Designing a nanobody against a YncE family protein

A binder that covers a patch of hydrophobic side chains must also deal with the polar groups around it, which need new hydrogen-bond partners wherever water is displaced. This site on a YncE family protein from Pseudonocardiaceae poses that problem: leucine, valine, phenylalanine and proline lie beside loops bearing threonine, histidine and acidic residues.

Target sequence: MVDVRKNSLTVYDVPRRQRLAEMPAGDGTTHVIAGSRGRLLVADTEGDAITIFGLDPEPRMLDRLSLPGSPYGISYDDARDRLWVTLTATNEVVAIDFSGAAPRVAIRLPTIRQPNTVAVNSATGRIFVASPNEGALQLIDP

Starting nanobody (VHH) sequence: EVQLVESGGGLVQAGGSLRLSCVASGITVSKALLAWYRQPPGNERDWVATINIELILYADSVKGRFTVSRDNAKNTLYLQMNSLEPEDTATYYCWDFKNAIWGQGTLVTVSS

Here is the predicted structure of the unmutated complex.
Amino acid sequence: MVDVRKNSLTVYDVPRRQRLAEMPAGDGTTHVIAGSRGRLLVADTEGDAITIFGLDPEPRMLDRLSLPGSPYGISYDDARDRLWVTLTATNEVVAIDFSGAAPRVAIRLPTIRQPNTVAVNSATGRIFVASPNEGALQLIDP
Amino acid sequence: EVQLVESGGGLVQAGGSLRLSCVASGITVSKALLAWYRQPPGNERDWVATINIELILYADSVKGRFTVSRDNAKNTLYLQMNSLEPEDTATYYCWDFKNAIWGQGTLVTVSS
């Protein structure tokens, strides 16, 4: 159970067993999400990067953003054109802004230990960072 | 050493169904980021669908009609195509994002 009092509301400890059974294995596999404008956003955990692909008419690597810290969990905020990424090696969560000509890190925050999962509520911009192995959940209004 | 081999193409009447296969070697399909693309005769290539362990995305033109799936024991990616229309006529390819490798393609012809 982790209660972090910053400029965010922190909420709680989920049963560790239930969370582990429901999460994808963190075995070095690629985490992928759809971005805006037909883009595919890929967290390359071992390569310390976010890779951006265009899909149509043919697959193209549009960009590769260096992001040290073993990027892992990702969630896309459509309303703000922003990818949230957890950095498991440094215990950070970052937002990458896609609204400009090139993607750039716009927000970088310390977070709970071993942050494996992030989710964003696109309506409010609020994010949730989870560490199921540590039994921790943090709520952040960035 | 990485190979993707498509099969299952052929001639089918409009409204019909067809299942395409992409057999992989040198990669593990259950862990890979893979896609189906198609190229209509005389036209540019079109994205059809993308799949990995967490994600399945479809092009709007095929949503509800096409389904991507995998058989991990056979290391095979499938494309189930239902309610086929003449505009689905194309050579269908599988693609591996990591290795930037295409298969050879399999031709689907949909007659009216």

All structures and outcomes here are computed predictions, not laboratory measurements. Residues are numbered sequentially along each chain, not by an antibody scheme.

In the starting model, binder residues Y37, W47, W95, F97 and W102 gather around the target loop running from L55 to P59. Binder L33, N52 and L55 meet target V32, while binder E54 hydrogen-bonds to target H31 and binder K31 forms a salt bridge with target D27. Each candidate is made from, and compared with, the working design, meaning the best one so far.

Candidate 1. The swaps are L33->I/F97->P. Binder L33, in CDR1, rests against target V32, and binder F97, in CDR3, against target L40, F53, L55 and P59. With both swaps, the predicted association with the target seems to deteriorate, so the starting design stays. The variant cannot be placed reliably, which leaves its contacts unknown. Proline removes an aromatic ring and constrains the backbone, while isoleucine moves a branch closer to the main chain. Either could be responsible.

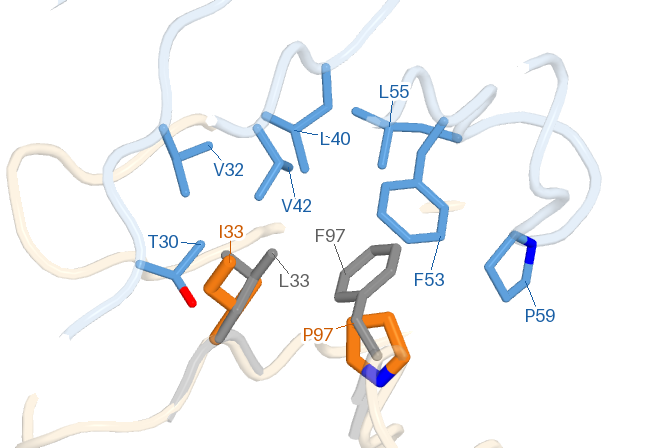
Binder swaps L33->I/F97->P laid onto the earlier design's pose, with old side chains in gray, new ones in orange and target T30, V32, L40, V42, F53, L55 and P59 in blue. Throughout, dashed lines are the polar contacts of just the one model drawn; the text goes by what most predictions agree on, which may be fewer bonds.

Candidate 2. F97->Y adds a hydroxyl to the binder ring that meets target L40, F53, L55 and P59. Modelled in complex with the target, this variant is seemingly a weaker binder, and F97 is retained. No dependable arrangement of the complex emerges. The nonpolar surroundings may offer the hydroxyl neither room nor a hydrogen-bond partner.

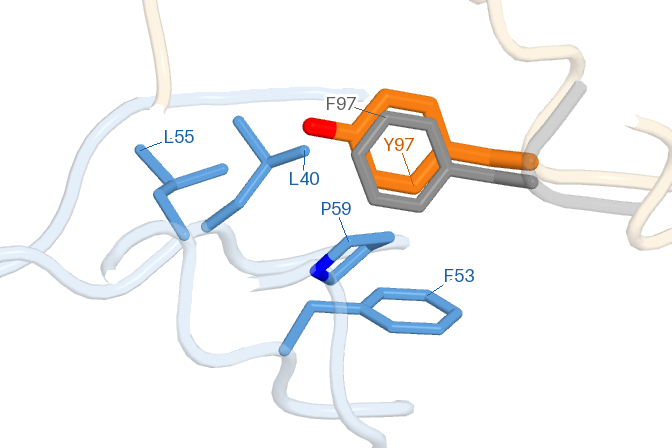
Binder F97->Y with target L40, F53, L55 and P59.

Candidate 3. T50->V changes a CDR2 residue that only grazes target L40 and L55. With this swap, binding is predicted to improve, and V50 enters the working design. The valine settles against target L55, although binder Y37 loses its packing with that leucine. Threonine and valine have nearly the same shape, so the likely benefit is having a methyl group instead of a hydroxyl beside hydrophobic side chains.

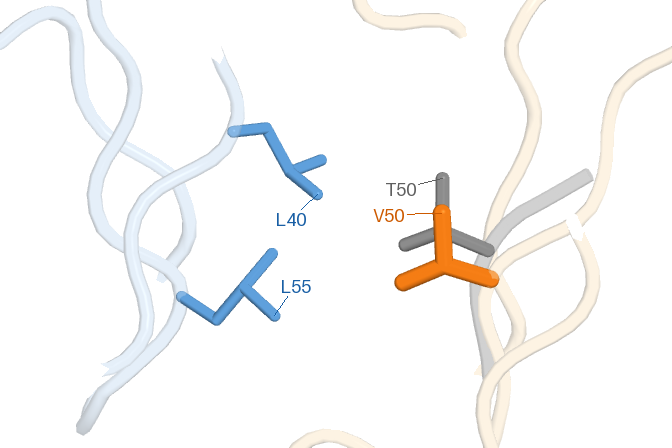
Binder T50->V with target L40 and L55.

Candidate 4. L57->Y places an aromatic ring in CDR2, where the leucine makes marginal contact with target L40. The modelled association seems to deteriorate, and the swap is dropped. The binding geometry is too uncertain for contacts to explain the result, though tyrosine may be too bulky or too polar here.

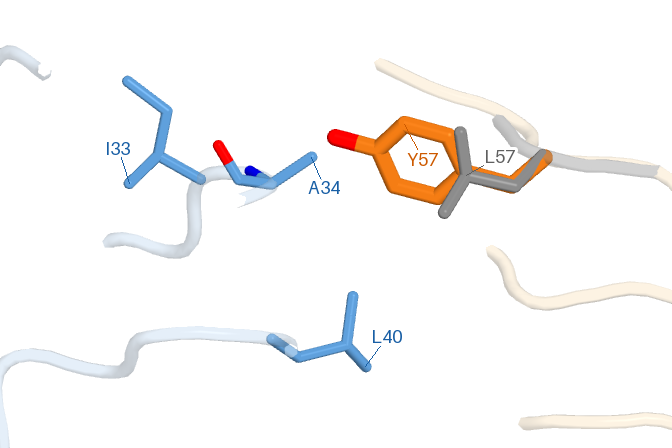
Binder L57->Y laid onto the earlier design's pose, with target I33, A34 and L40.

Candidate 5. V50->G/K98->V alters the binder valine lying against target L55 and a CDR3 lysine that has no consistent target partner. In the model, this variant is seemingly a far weaker binder, and neither swap is kept. Its position on the target is unresolved. Glycine removes the nonpolar side chain and loosens the backbone, a plausible cost, but its effect cannot be separated from that of K98->V.

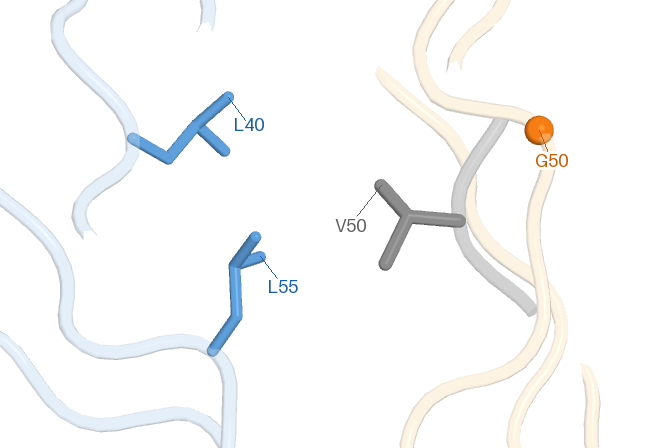
Binder V50->G with target L40 and L55.

Candidate 6. W95->T replaces the CDR3 tryptophan that lies against target P59. With this swap, predicted binding weakens sharply, so W95 stays. The model gives no trustworthy contacts for the threonine. Proline rings often sit well on aromatic faces, and a small polar residue probably cannot supply that surface. The tryptophan may also support neighbouring binder side chains.

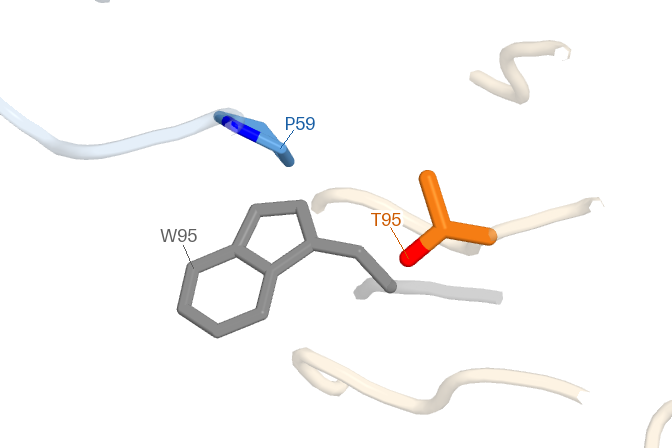
Binder W95->T with target P59.

Candidate 7. F97->V puts a smaller hydrophobic residue where the binder's ring meets target L40, F53, L55 and P59. The computed association seems to deteriorate greatly, and the working design is unchanged. The complex has no well-defined geometry, but valine is probably too short to span this patch. Together with F97->Y, the result suggests that the position needs both reach and a nonpolar tip.

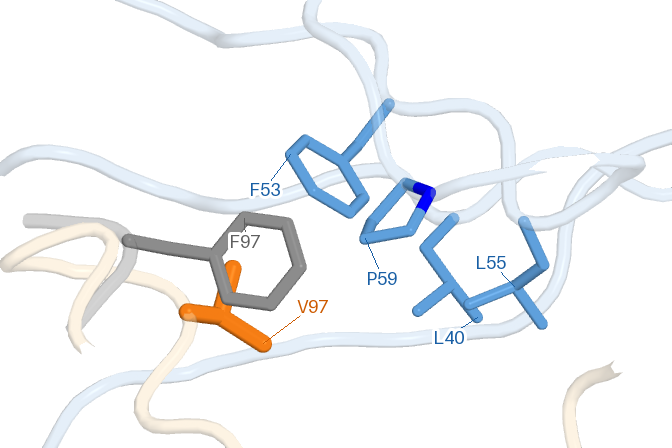
Binder F97->V with target L40, F53, L55 and P59.

Candidate 8. K31->R preserves the positive charge of a CDR1 residue that, in the working design, only brushes target D27. The modelled variant is seemingly no different as a binder, and K31 remains. Arginine makes only glancing contact with target T29. Neither side chain is firmly engaged in this comparison, which may be why the exchange matters little.

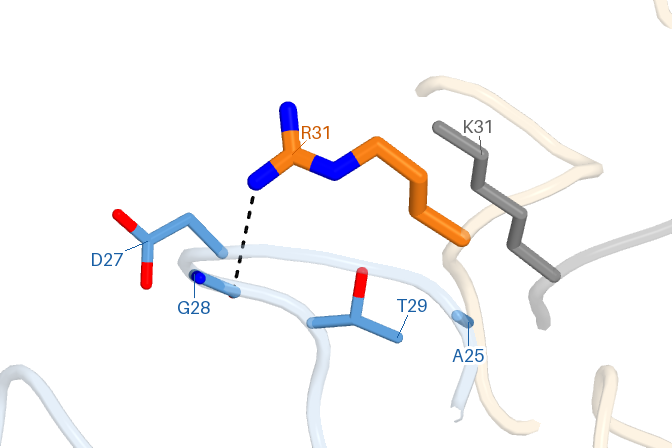
Binder K31->R with target A25, D27, G28 and T29.

Candidate 9. L55->M changes the binder's own L55, a CDR2 residue resting on target V32. With this swap, predicted binding holds steady, and the leucine is kept. Methionine scarcely reaches target V32, and binder E54 loses its hydrogen bond to target H31, but binder V50 gains packing against target L40. These gains and losses may roughly cancel.

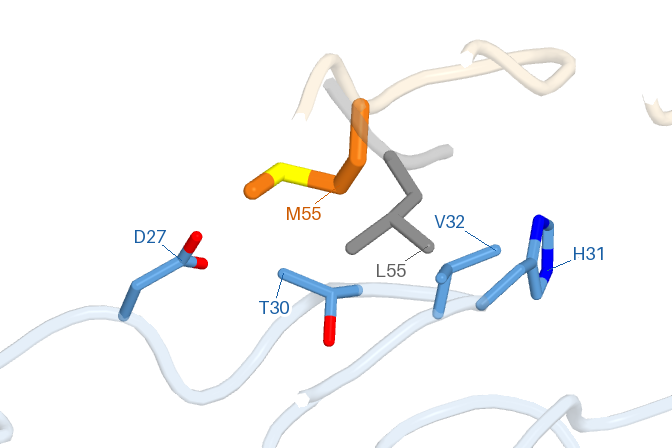
Binder L55->M, with the old binder laid onto the new pose beside target D27, T30, H31 and V32.

Candidate 10. L57->P replaces the CDR2 leucine that skims target L40. The predicted association seems to deteriorate severely, and the swap is discarded. No reliable placement is found. Losing so slight a contact would hardly explain so large an effect. More likely, proline, with its restricted backbone and missing amide hydrogen, disturbs the local fold.

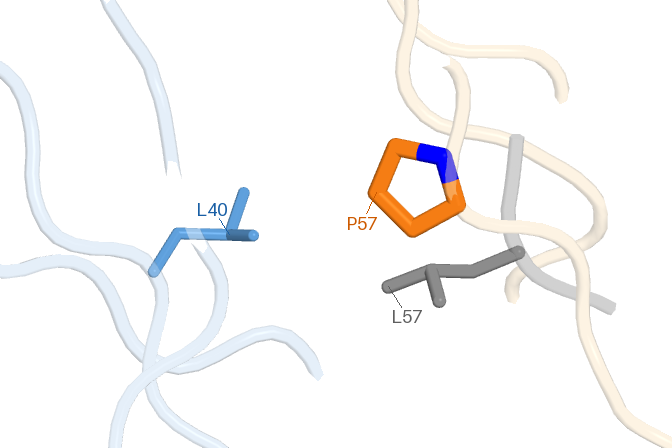
Binder L57->P with target L40.

Candidate 11. L33->W/N52->I changes residues in CDR1 and CDR2 that both lie against target V32. Modelled with the target, the variant is seemingly a weaker binder, so neither swap carries forward. Binder I52 still meets target V32, but W33 contacts target T29, V42 and F53 instead, and the hydrogen bond from binder E54 to target H31 disappears. A rearrangement that costs a polar contact may outweigh the new packing, though neither swap can be blamed alone.

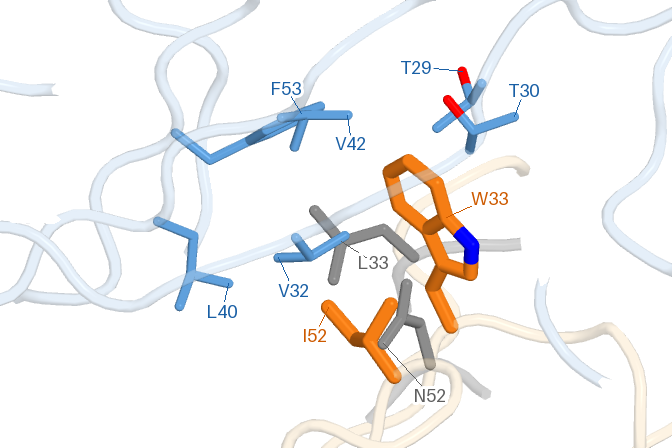
Binder L33->W/N52->I with target T29, T30, V32, L40, V42 and F53.

Candidate 12. V50->M/K98->R lengthens the binder side chain facing target L55 and conserves the charge of the CDR3 lysine, which lacks a lasting target contact. With this pair, binding is predicted to weaken, and the working design stands. The new contacts cannot be assigned with confidence. Methionine may be too long for the space beside the target leucine, but the arginine could also contribute.

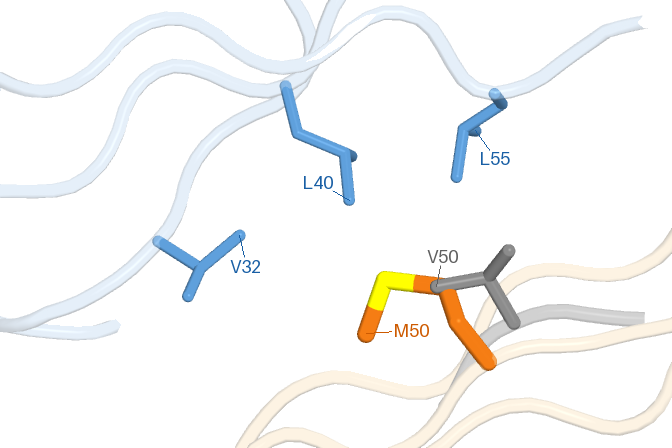
Binder V50->M with target V32, L40 and L55.

Candidate 13. V50->K introduces a long, charged side chain where the binder's valine meets target L55. The modelled association seems to deteriorate greatly, and V50 is retained. The prediction settles on no clear binding arrangement. Lysine would probably have to shed water beside target L40 and L55 without a compensating charge, and its length may add crowding.

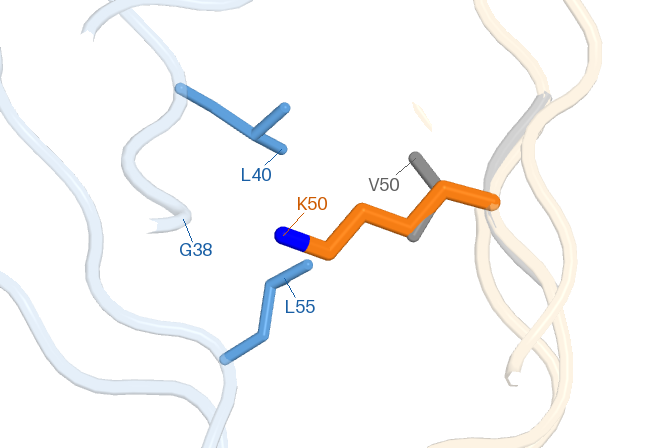
Binder V50->K laid onto the earlier design's pose, with target G38, L40 and L55.

Candidate 14. E54->D removes one methylene group from the CDR2 residue that leans on target H31 and hydrogen-bonds to it. The modelled variant is seemingly a stronger binder, and D54 joins V50 in the working design. Aspartate keeps both interactions with target H31 and adds a hydrogen bond to the backbone of target V32, while binder L55 gains contact with target I33. The shorter side chain probably positions its carboxylate better against the main chain and lets CDR2 sit closer.

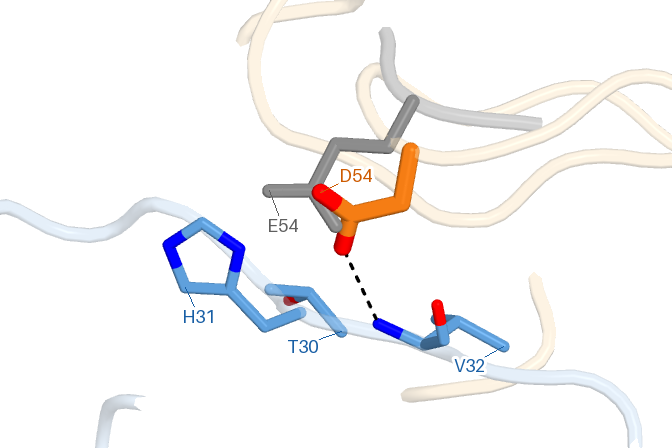
Binder E54->D with target T30, H31 and V32.

Candidate 15. V50->A/I53->K makes two changes in CDR2, where V50 rests on target L55 and I53 only grazes target T29, T30 and H31. With this pair, predicted binding improves, and both swaps are adopted. Binder A50 keeps just a light contact with target L55, while binder K53 hydrogen-bonds to the backbone of target T29. Binder D54 gains packing with target T30 and a hydrogen bond to the backbone of target H31. Meanwhile, binder K31 loses the contacts it makes in the preceding model: a hydrogen bond to the backbone of target D27 and packing with target G28 and T29. A better fit of CDR2 along the polar loop may outweigh these losses, but neither swap can be credited separately.

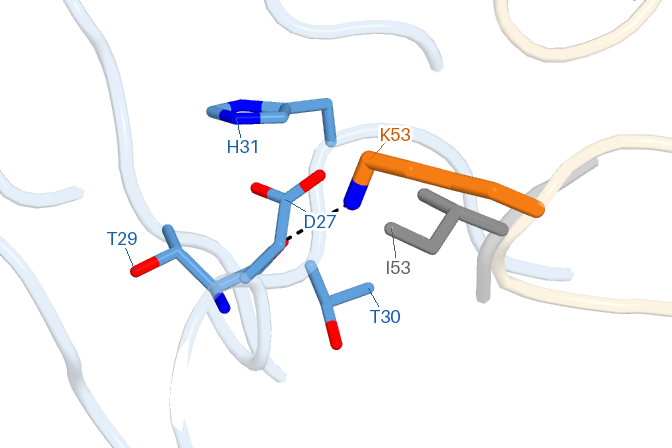
Binder I53->K with target D27, T29, T30 and H31.

The best design overall is candidate 15, which carries T50->A/I53->K/E54->D relative to the start. It is predicted to bind far better than the starting nanobody, with moderate confidence in the modelled interface.

Final sequence: EVQLVESGGGLVQAGGSLRLSCVASGITVSKALLAWYRQPPGNERDWVAAINKDLILYADSVKGRFTVSRDNAKNTLYLQMNSLEPEDTATYYCWDFKNAIWGQGTLVTVSS

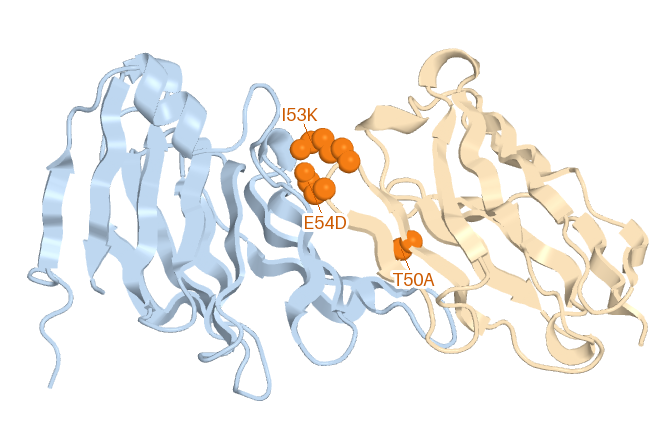
The whole final complex, with the target in pale blue, the binder in pale orange and the side chains changed by T50->A/I53->K/E54->D as orange spheres.

The predictions favor a binder that covers the target's L55 to P59 loop with aromatic side chains. In the final model, binder F97 spans target F53, L55 and P59, and binder W95 also meets that proline. Framework residues Y37, W47 and W102 complete this surface, although their importance is untested. Nearby, binder position 50 appears to suit a small nonpolar residue: valine, or alanine when accompanied by K53.

Along target T29 to V32, the predictions favor polar CDR2 residues that hydrogen-bond to the backbone, namely the short carboxylate of D54 and, in combination with A50, the lysine at 53. Binder L33, N52 and L55 surround target V32, with methionine tolerated at 55. Binder position 31 accepts lysine or arginine about equally.

On the binder, the predictions argue against shrinking W95 or F97, adding a hydroxyl to F97, placing lysine at 50, or replacing L57 with tyrosine or proline. Glycine or methionine at 50 and tryptophan at 33 are also suspect, although the evidence against them comes only from paired swaps.